Client: The target is the thiamine biosynthesis protein ThiS from Bacillaceae, and the binder is a nanobody. How does the starting design sit?

Target: MRVKMNGHYVQLPAELSTIADLVKHFSLSDRILIVELNGEIKGKQQYDTTMIKEMDSIEFVHFVGGG

Starting nanobody: DVQLVESGGGLVQAGGSLRLSCAASGFTFEDYKMYWGRQAPGKGREWVSGISWNGRRKAYASSVKGRFTISRDNAKNTLYLQMNNLKPEDTALYYCVKVSRLPGPSPFHGYYYAYWGQGTQVTVSS

In silico complex, binder last:
Amino acid sequence: MRVKMNGHYVQLPAELSTIADLVKHFSLSDRILIVELNGEIKGKQQYDTTMIKEMDSIEFVHFVGGG
Amino acid sequence: DVQLVESGGGLVQAGGSLRLSCAASGFTFEDYKMYWGRQAPGKGREWVSGISWNGRRKAYASSVKGRFTISRDNAKNTLYLQMNNLKPEDTALYYCVKVSRLPGPSPFHGYYYAYWGQGTQVTVSS
Repeated sequence: MRVKMNGHYVQLPAELSTIADLVKHFSLSDRILIVELNGEIKGKQQYDTTMIKEMDSIEFVHFVGGG
Repeated sequence: DVQLVESGGGLVQAGGSLRLSCAASGFTFEDYKMYWGRQAPGKGREWVSGISWNGRRKAYASSVKGRFTISRDNAKNTLYLQMNNLKPEDTALYYCVKVSRLPGPSPFHGYYYAYWGQGTQVTVSS
């Protein structure tokens, strides 16, 4: 499955189906995170039920610091 | 230094409207993507809306889509959130966020640095 992630095309394993799967795949689970799917911000409670499809546009903003 | 000062909060009845402002200084405002977040009492932080550096791309949480409108005025270094049809569940401290990208392991795995303001309180009575 191919998606646009942070402006770049990325080939994902076919078994990934949800935003939660994607967050786990990139090891982002322990970070403060903003997720946009096709221009919609997804809350953490929606990760498990939000399906990813071919050519979706995904933005990840994961913070490593800040004030 | 980066400063973000939110204003426009207050007490409003359900169905009412408020317009939040975020005055930005200490950086070149027009170069950066911005977000609004909120935190209700006893709950975790929630991301509400985001806007690209030039204002052309906007994102919303499903809970506010159709009711809230994000905008920016790059000439005034100000971020806005127009909130219509307010509901009691919109009661929260609202804060704006500047997002700065740091070099990361790849172009699509960039790390980010956040600055946020003190927030402005919005209280929606039933």

Consultant: All structures and outcomes here are computed predictions, untested by experiment. Numbering runs sequentially along each chain, and residues are the binder's unless marked as the target's.

In CDR1, Lys33 forms salt bridges with target Glu36 and Glu59, while Tyr35 lies against target Ile34 and Ile41 and hydrogen bonds to target Glu36. Framework Trp47 covers those isoleucines too, and Tyr60 pairs its backbone with target Gly39 and Ile41. CDR3 places Phe108 among target Met5, His8 and Val10, then follows the target's C-terminal stretch from Val61 to Gly67.

Client: What does K33Y/A59L/Y111H do?

Consultant: Predicted binding is greatly reduced, and no reliable pose emerges. Tyrosine cannot supply Lys33's charge, and leucine may crowd the spot where CDR2's Ala59 meets target Glu36, Gly39 and Ile41. Tyr111's fit against target His62 and Val64 is also at stake, so the cause is uncertain. The starting design remains the reference, the best so far.

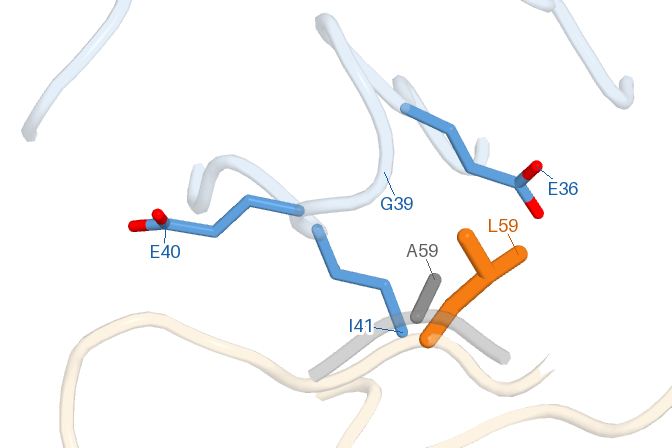
A59L beside target Glu36, Gly39 and Ile41, with the old side chain gray, the new one orange and target residues blue. Dashes in these pictures mark polar contacts in a single prediction; the text follows the consensus of the predictions, so the two can differ.

Client: And H109G/Y111E/Y113E, all in CDR3?

Consultant: Predicted binding is essentially unchanged, so the reference stays. Glu111 keeps the tyrosine's neighbors and adds a salt bridge to target Arg31. However, Gly109 gives up the histidine's contact with target Phe26, and Glu113 leaves target Gly65 and Gly66, only grazing target Phe63. Gains and losses may cancel.

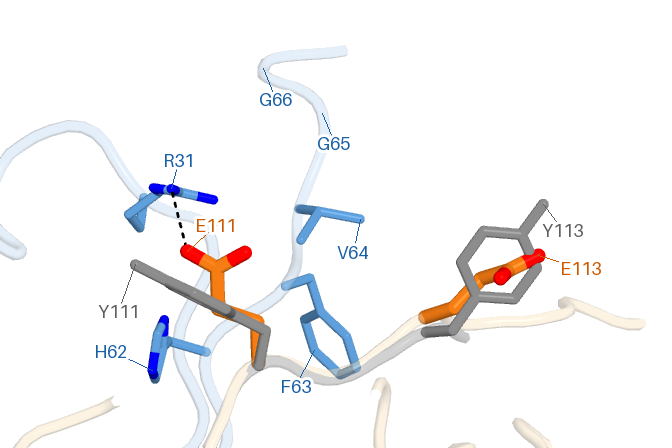
Y111E and Y113E with target Arg31 and the stretch from His62 to Gly66.

Client: What about Y113E/A114E?

Consultant: This leaves predicted binding about level, and neither edit is kept. Glu113 has no lasting contact. Glu114 still meets target Phe63 but lacks the alanine's backbone hydrogen bonds to target Gly65 and Gly67. Meanwhile, Phe108 shifts toward target Leu28 and Phe60. The hold on the glycine tail seems negotiable.

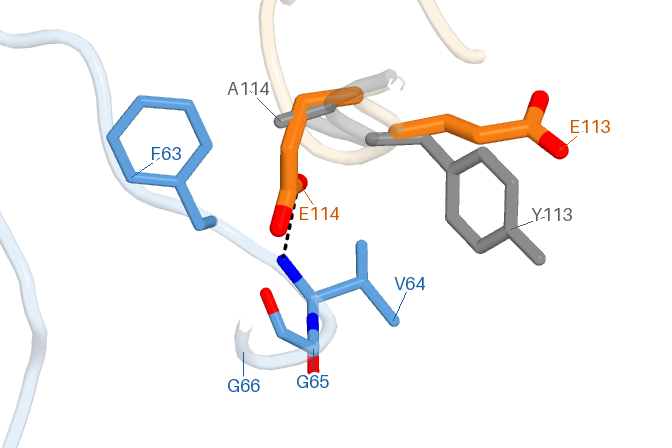
A114E and Y113E along target Phe63 to Gly66.

Client: How does Y35R/Y112E fare?

Consultant: Predicted binding is sharply reduced, with no dependable placement. Tyr35 covers the target's isoleucines, and Tyr112 lies along target Val61, His62 and Phe63. Putting charges on these largely hydrophobic surfaces is probably costly, though the two effects cannot be separated.

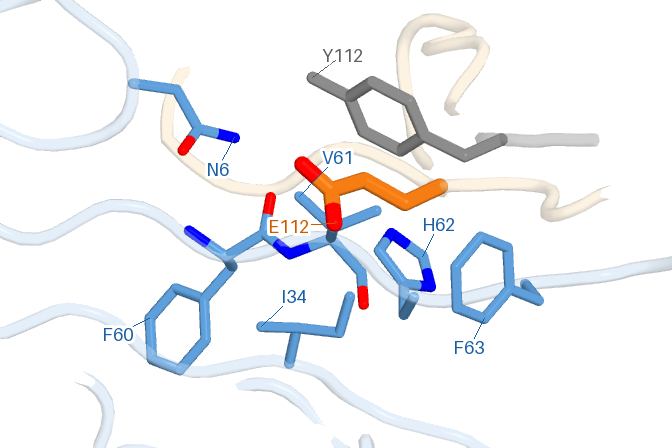
Y112E laid onto the earlier design's pose, near target Val61, His62 and Phe63.

Client: And Y35L/Y113N?

Consultant: Predicted binding is reduced, and the pose is uncertain. Leucine is hydrophobic but cannot make Tyr35's hydrogen bond to target Glu36. Asparagine removes the ring beside target Gly65 and Gly66. Since earlier designs tolerate losing that ring, position 35 is the likelier cause.

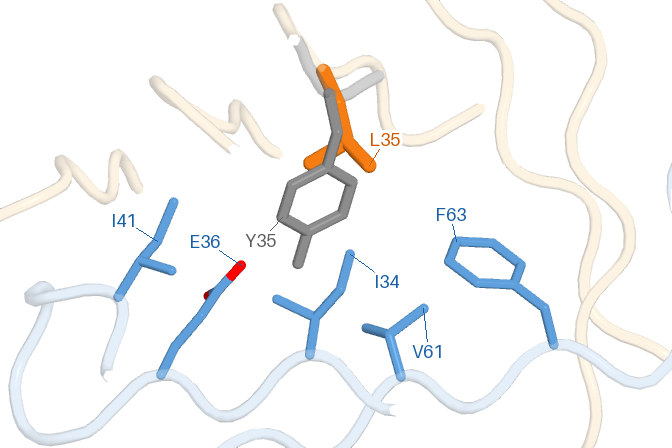
Y35L among target Ile34, Glu36 and Ile41.

Client: What happens with K33Y/Y35I/Y111Q?

Consultant: There is a large reduction in predicted binding, and no trustworthy complex. Both the salt bridge and the hydrogen bond to target Glu36 become impossible, which plausibly matters more than replacing the ring beside target His62 and Val64.

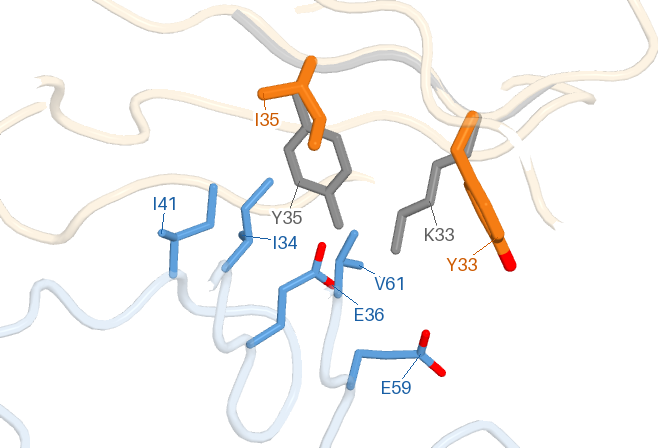
Y35I and K33Y laid onto the earlier design's pose, with target Ile34, Glu36, Ile41 and Glu59.

Client: And Y111P/Y113W?

Consultant: Predicted binding is strongly reduced, without a settled pose. These positions flank Tyr112, whose backbone pairs with target His62 and Val64. Proline could distort that pairing, or tryptophan could be too bulky beside the target's glycines.

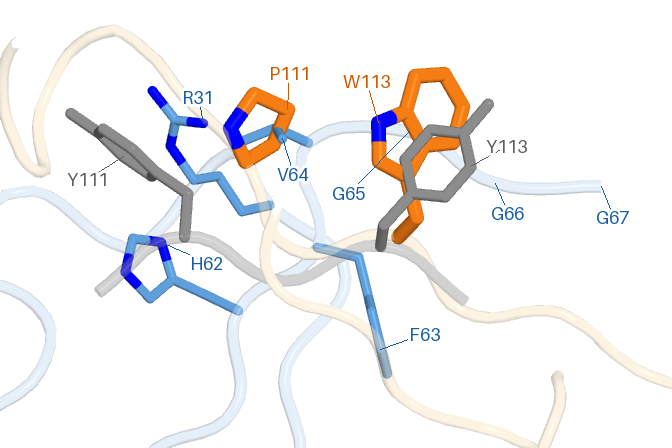
Y113W and Y111P laid onto the earlier design's pose, with target His62 to Gly67.

Client: What about P107S/A114S?

Consultant: Predicted binding is roughly unchanged, and the reference stands. Ser107 keeps the proline's contact with target His8 and adds a hydrogen bond involving the backbone. Ser114 stays against target Phe63 but loses the backbone bonds to the target's tail.

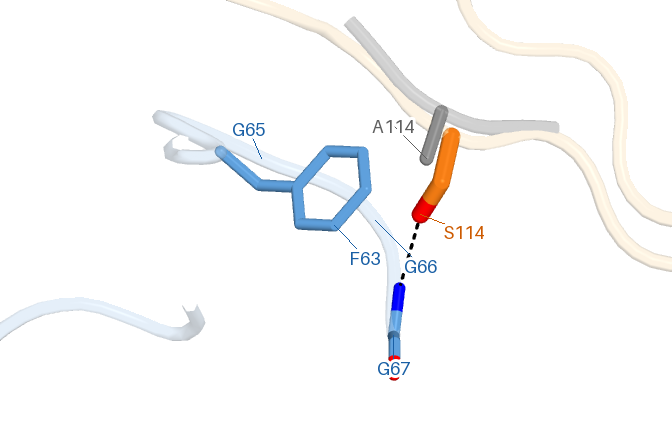
A114S beside target Phe63 and Gly65 to Gly67.

Client: How does S100D/Y111E compare?

Consultant: Predicted binding is improved, and this becomes the reference. CDR3 position 100 makes no consistent target contact before or after. Glu111 keeps target Val64 but loses target His62, and shows no salt bridge to target Arg31 here. The contacts do not explain the gain, and neither edit can be credited alone.

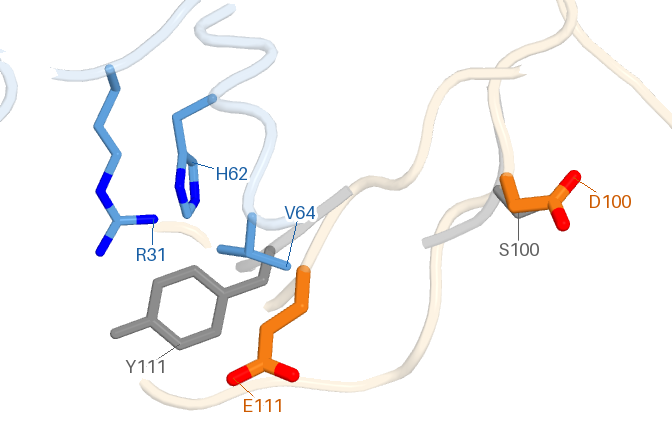
Y111E and S100D with target Arg31, His62 and Val64.

Client: And A59G/Y112F on that reference?

Consultant: These leave predicted binding reduced. Gly59 loses target Glu36 and only brushes target Gly39 and Ile41. Phe112 still meets target Val61 and His62, but loses target Phe63 and the backbone bond to target Val64. Gly110's bond to target His62 goes too. Removing just a methyl and a hydroxyl appears to loosen both patches.

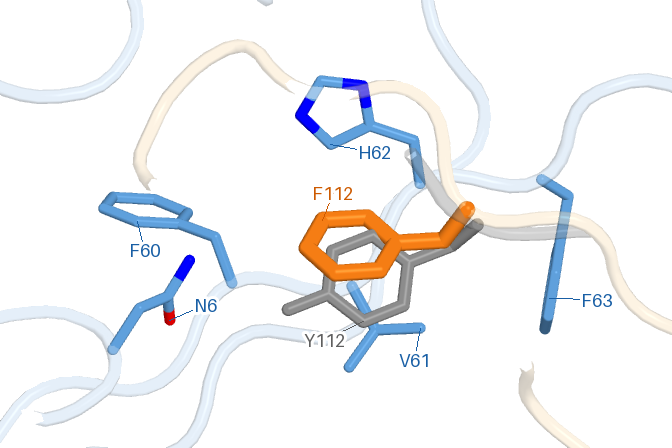
Y112F near target Val61, His62 and Phe63.

Client: What does F108Y/Y113P give?

Consultant: Essentially unchanged predicted binding, so neither is adopted. In the reference, Phe108 nestles among target Met5, Phe26 and Phe60 and has a backbone hydrogen bond with target Asn6, whereas Tyr108 finds no stable partner. Pro113 trades the tyrosine's contacts along target Val64 to Gly66 for a light touch on target Phe63 and Val64. Why these losses cost so little is unclear.

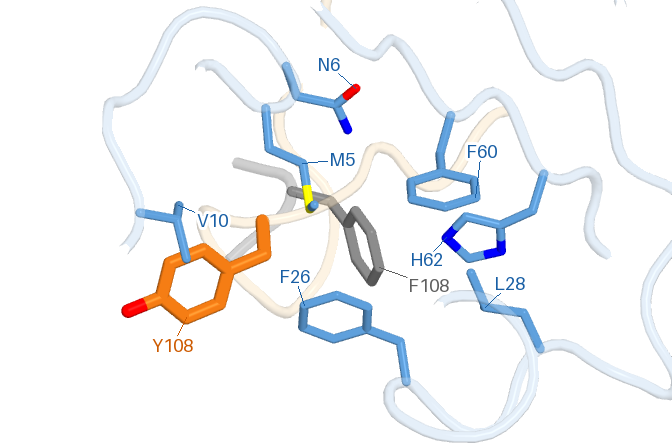
F108Y with target Met5, Asn6, Phe26 and Phe60.

Client: And K33F/A59M/F108Y?

Consultant: Predicted binding is heavily reduced, and the binder cannot be placed reliably. Phenylalanine removes Lys33's salt bridge to target Glu36, and methionine adds bulk where Ala59 fits beside that same glutamate. As the previous design tolerates F108Y, these two are the stronger suspects.

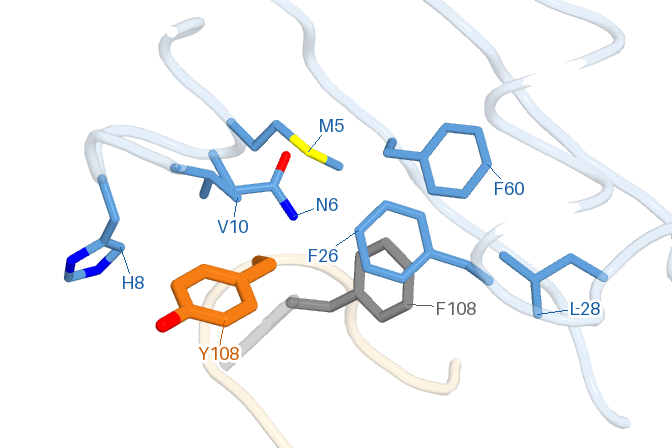
F108Y among target Met5, His8, Val10 and Phe26.

Client: What about Y35V/A114V?

Consultant: The design has much reduced predicted binding and no convincing pose. Valine lacks Tyr35's reach across the target's isoleucines and its hydroxyl for target Glu36. Position 114, beside target Phe63, tolerates glutamate and serine, which points toward Y35V, although a branched side chain at 114 could contribute.

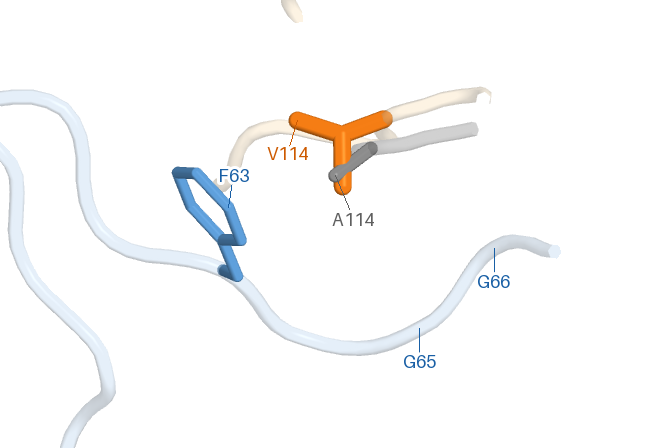
A114V beside target Phe63, Gly65 and Gly66.

Client: How does K33R/F108Y/A114P do?

Consultant: Predicted binding stays about the same, as does the reference. Arg33 bridges to target Glu59 instead of Glu36, suggesting that another positive charge can serve. Tyr108 keeps target Phe26 and reaches target Val10, leaving its other partners. Pro114 retains target Phe63 without the backbone bonds to the tail.

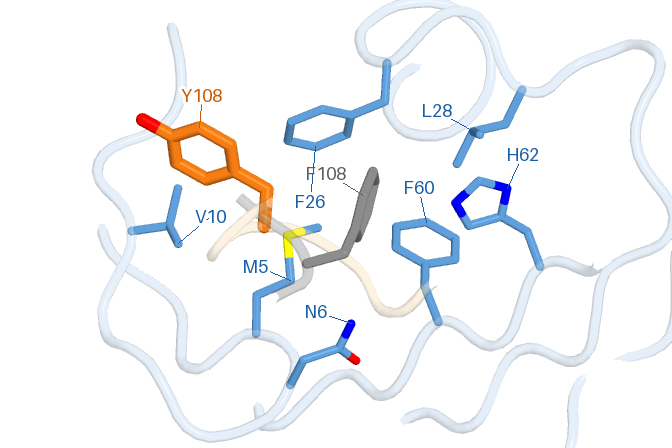
F108Y near target Val10, Phe26 and Leu28.

Client: And V99T/F108Y/A114P?

Consultant: Here predicted binding is improved, and all three edits enter the reference. Thr99 touches target Phe63 as the valine does. Tyr108 again settles against target Val10 and Phe26, and Pro114 meets target Phe63 and Gly66. His109 gains a hydrogen bond to target His62, and Gly110 pairs its backbone with target Phe60 and His62, so a better seated loop may explain the gain. Relative to the previous design, this one keeps Lys33 and adds Thr99, and either could matter.

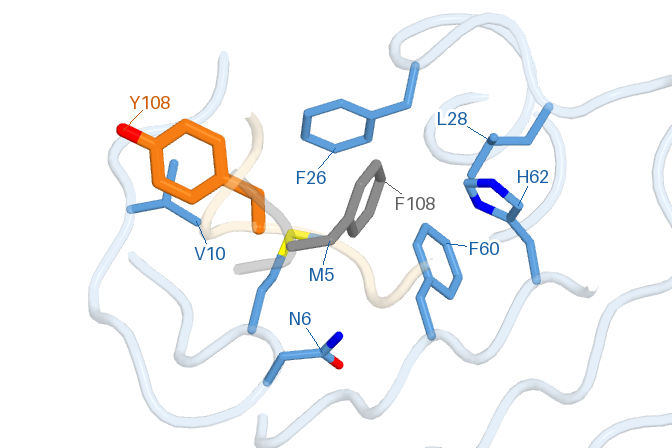
F108Y with target Val10, Phe26, Phe60 and His62.

Client: What happens with K33R/Y113D?

Consultant: Predicted binding is greatly reduced, with no credible pose. Lys33 bridges target Glu36 and Glu59 in this reference, and arginine may fit them less well. Aspartate removes the ring against target Gly65 and Gly66. Yet earlier designs tolerate Arg33 or an acid at 113, so the pairing or the altered loop may be responsible.

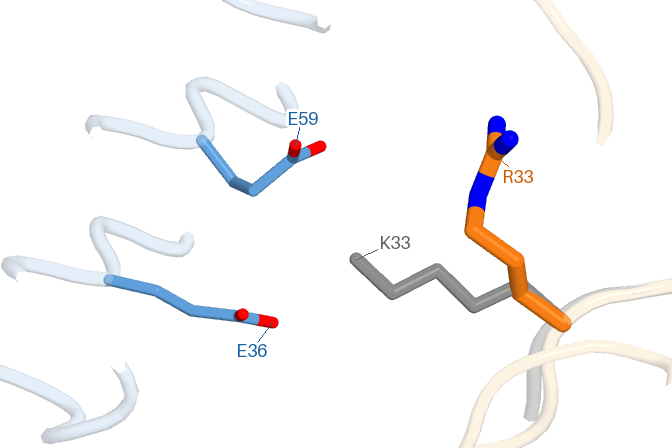
K33R laid onto the earlier design's pose, with target Glu36 and Glu59.

Client: And Y35Q/G110S?

Consultant: Predicted binding is severely reduced, and the pose is unresolved. Glutamine can hydrogen bond but lacks the ring that now also reaches target Val61. Serine might disturb Gly110's close backbone pairing with target Phe60 and His62. Either could account for the loss.

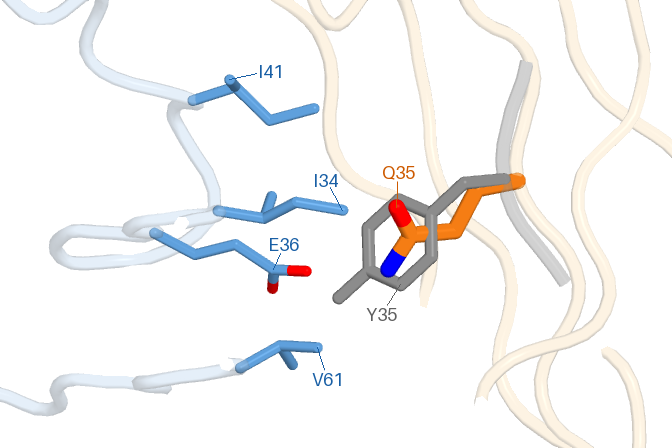
Y35Q laid onto the earlier design's pose, among target Ile34, Glu36, Ile41 and Val61.

Client: What about T99V/H109I?

Consultant: Predicted binding is improved, making this the reference. The restored Val99 touches target Val61 as well as Phe63. Ile109 gives up the histidine's contact and hydrogen bond with target His62 but keeps target Phe26, Leu28 and Phe60. Framework Trp47 and Trp116 also reach target Ile32. Both edits put nonpolar side chains against nonpolar surfaces, a plausible reason for their joint gain.

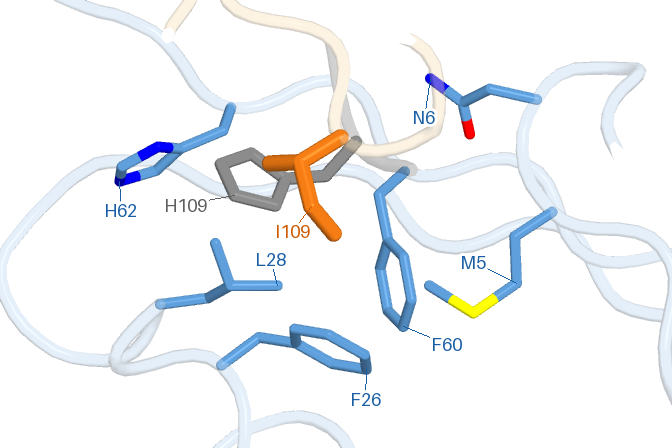
H109I beside target Phe26, Leu28, Phe60 and His62.

Client: Which design is best overall?

Consultant: That one, carrying S100D/F108Y/H109I/Y111E/A114P. Its predicted binding is greatly improved over the start, though confidence in the modelled interface is moderate.

Final nanobody: DVQLVESGGGLVQAGGSLRLSCAASGFTFEDYKMYWGRQAPGKGREWVSGISWNGRRKAYASSVKGRFTISRDNAKNTLYLQMNNLKPEDTALYYCVKVDRLPGPSPYIGEYYPYWGQGTQVTVSS

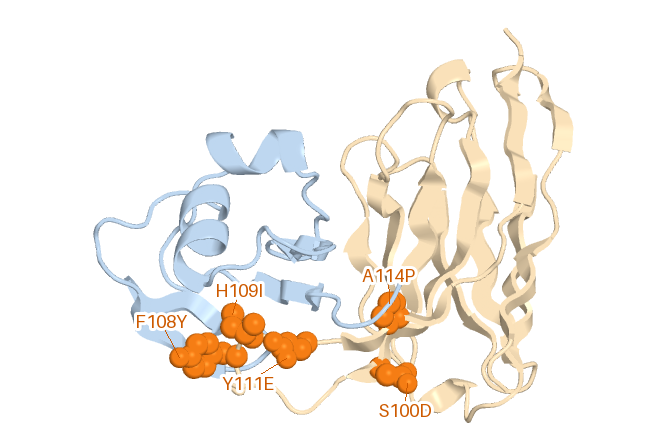
The whole final complex, with the target pale blue, the binder pale orange and side chains that differ from the start as orange spheres.

Client: So what does this target want from a binder?

Consultant: The predictions favor lysine at 33 for target Glu36 and Glu59, and tyrosine at 35 to cover target Ile34 and Ile41 while bonding to target Glu36. Alanine suits 59, with Trp47 and Tyr60's backbone completing that patch. In CDR3, they favor Gly110 and Tyr112 paired with the target's backbone around His62, valine at 99 against target Val61 and Phe63, and an aromatic 108 and nonpolar 109 around target Phe26. Asp100, Glu111 and Pro114 belong to the favored combination, while 107, 113 and 114 accept some variety.

Because edits always come in groups, the warnings are inferences. The predictions argue against replacing Tyr35, Gly110 or Tyr112, putting an aromatic at 33, enlarging or removing the side chain at 59, and combining proline at 111 with tryptophan at 113.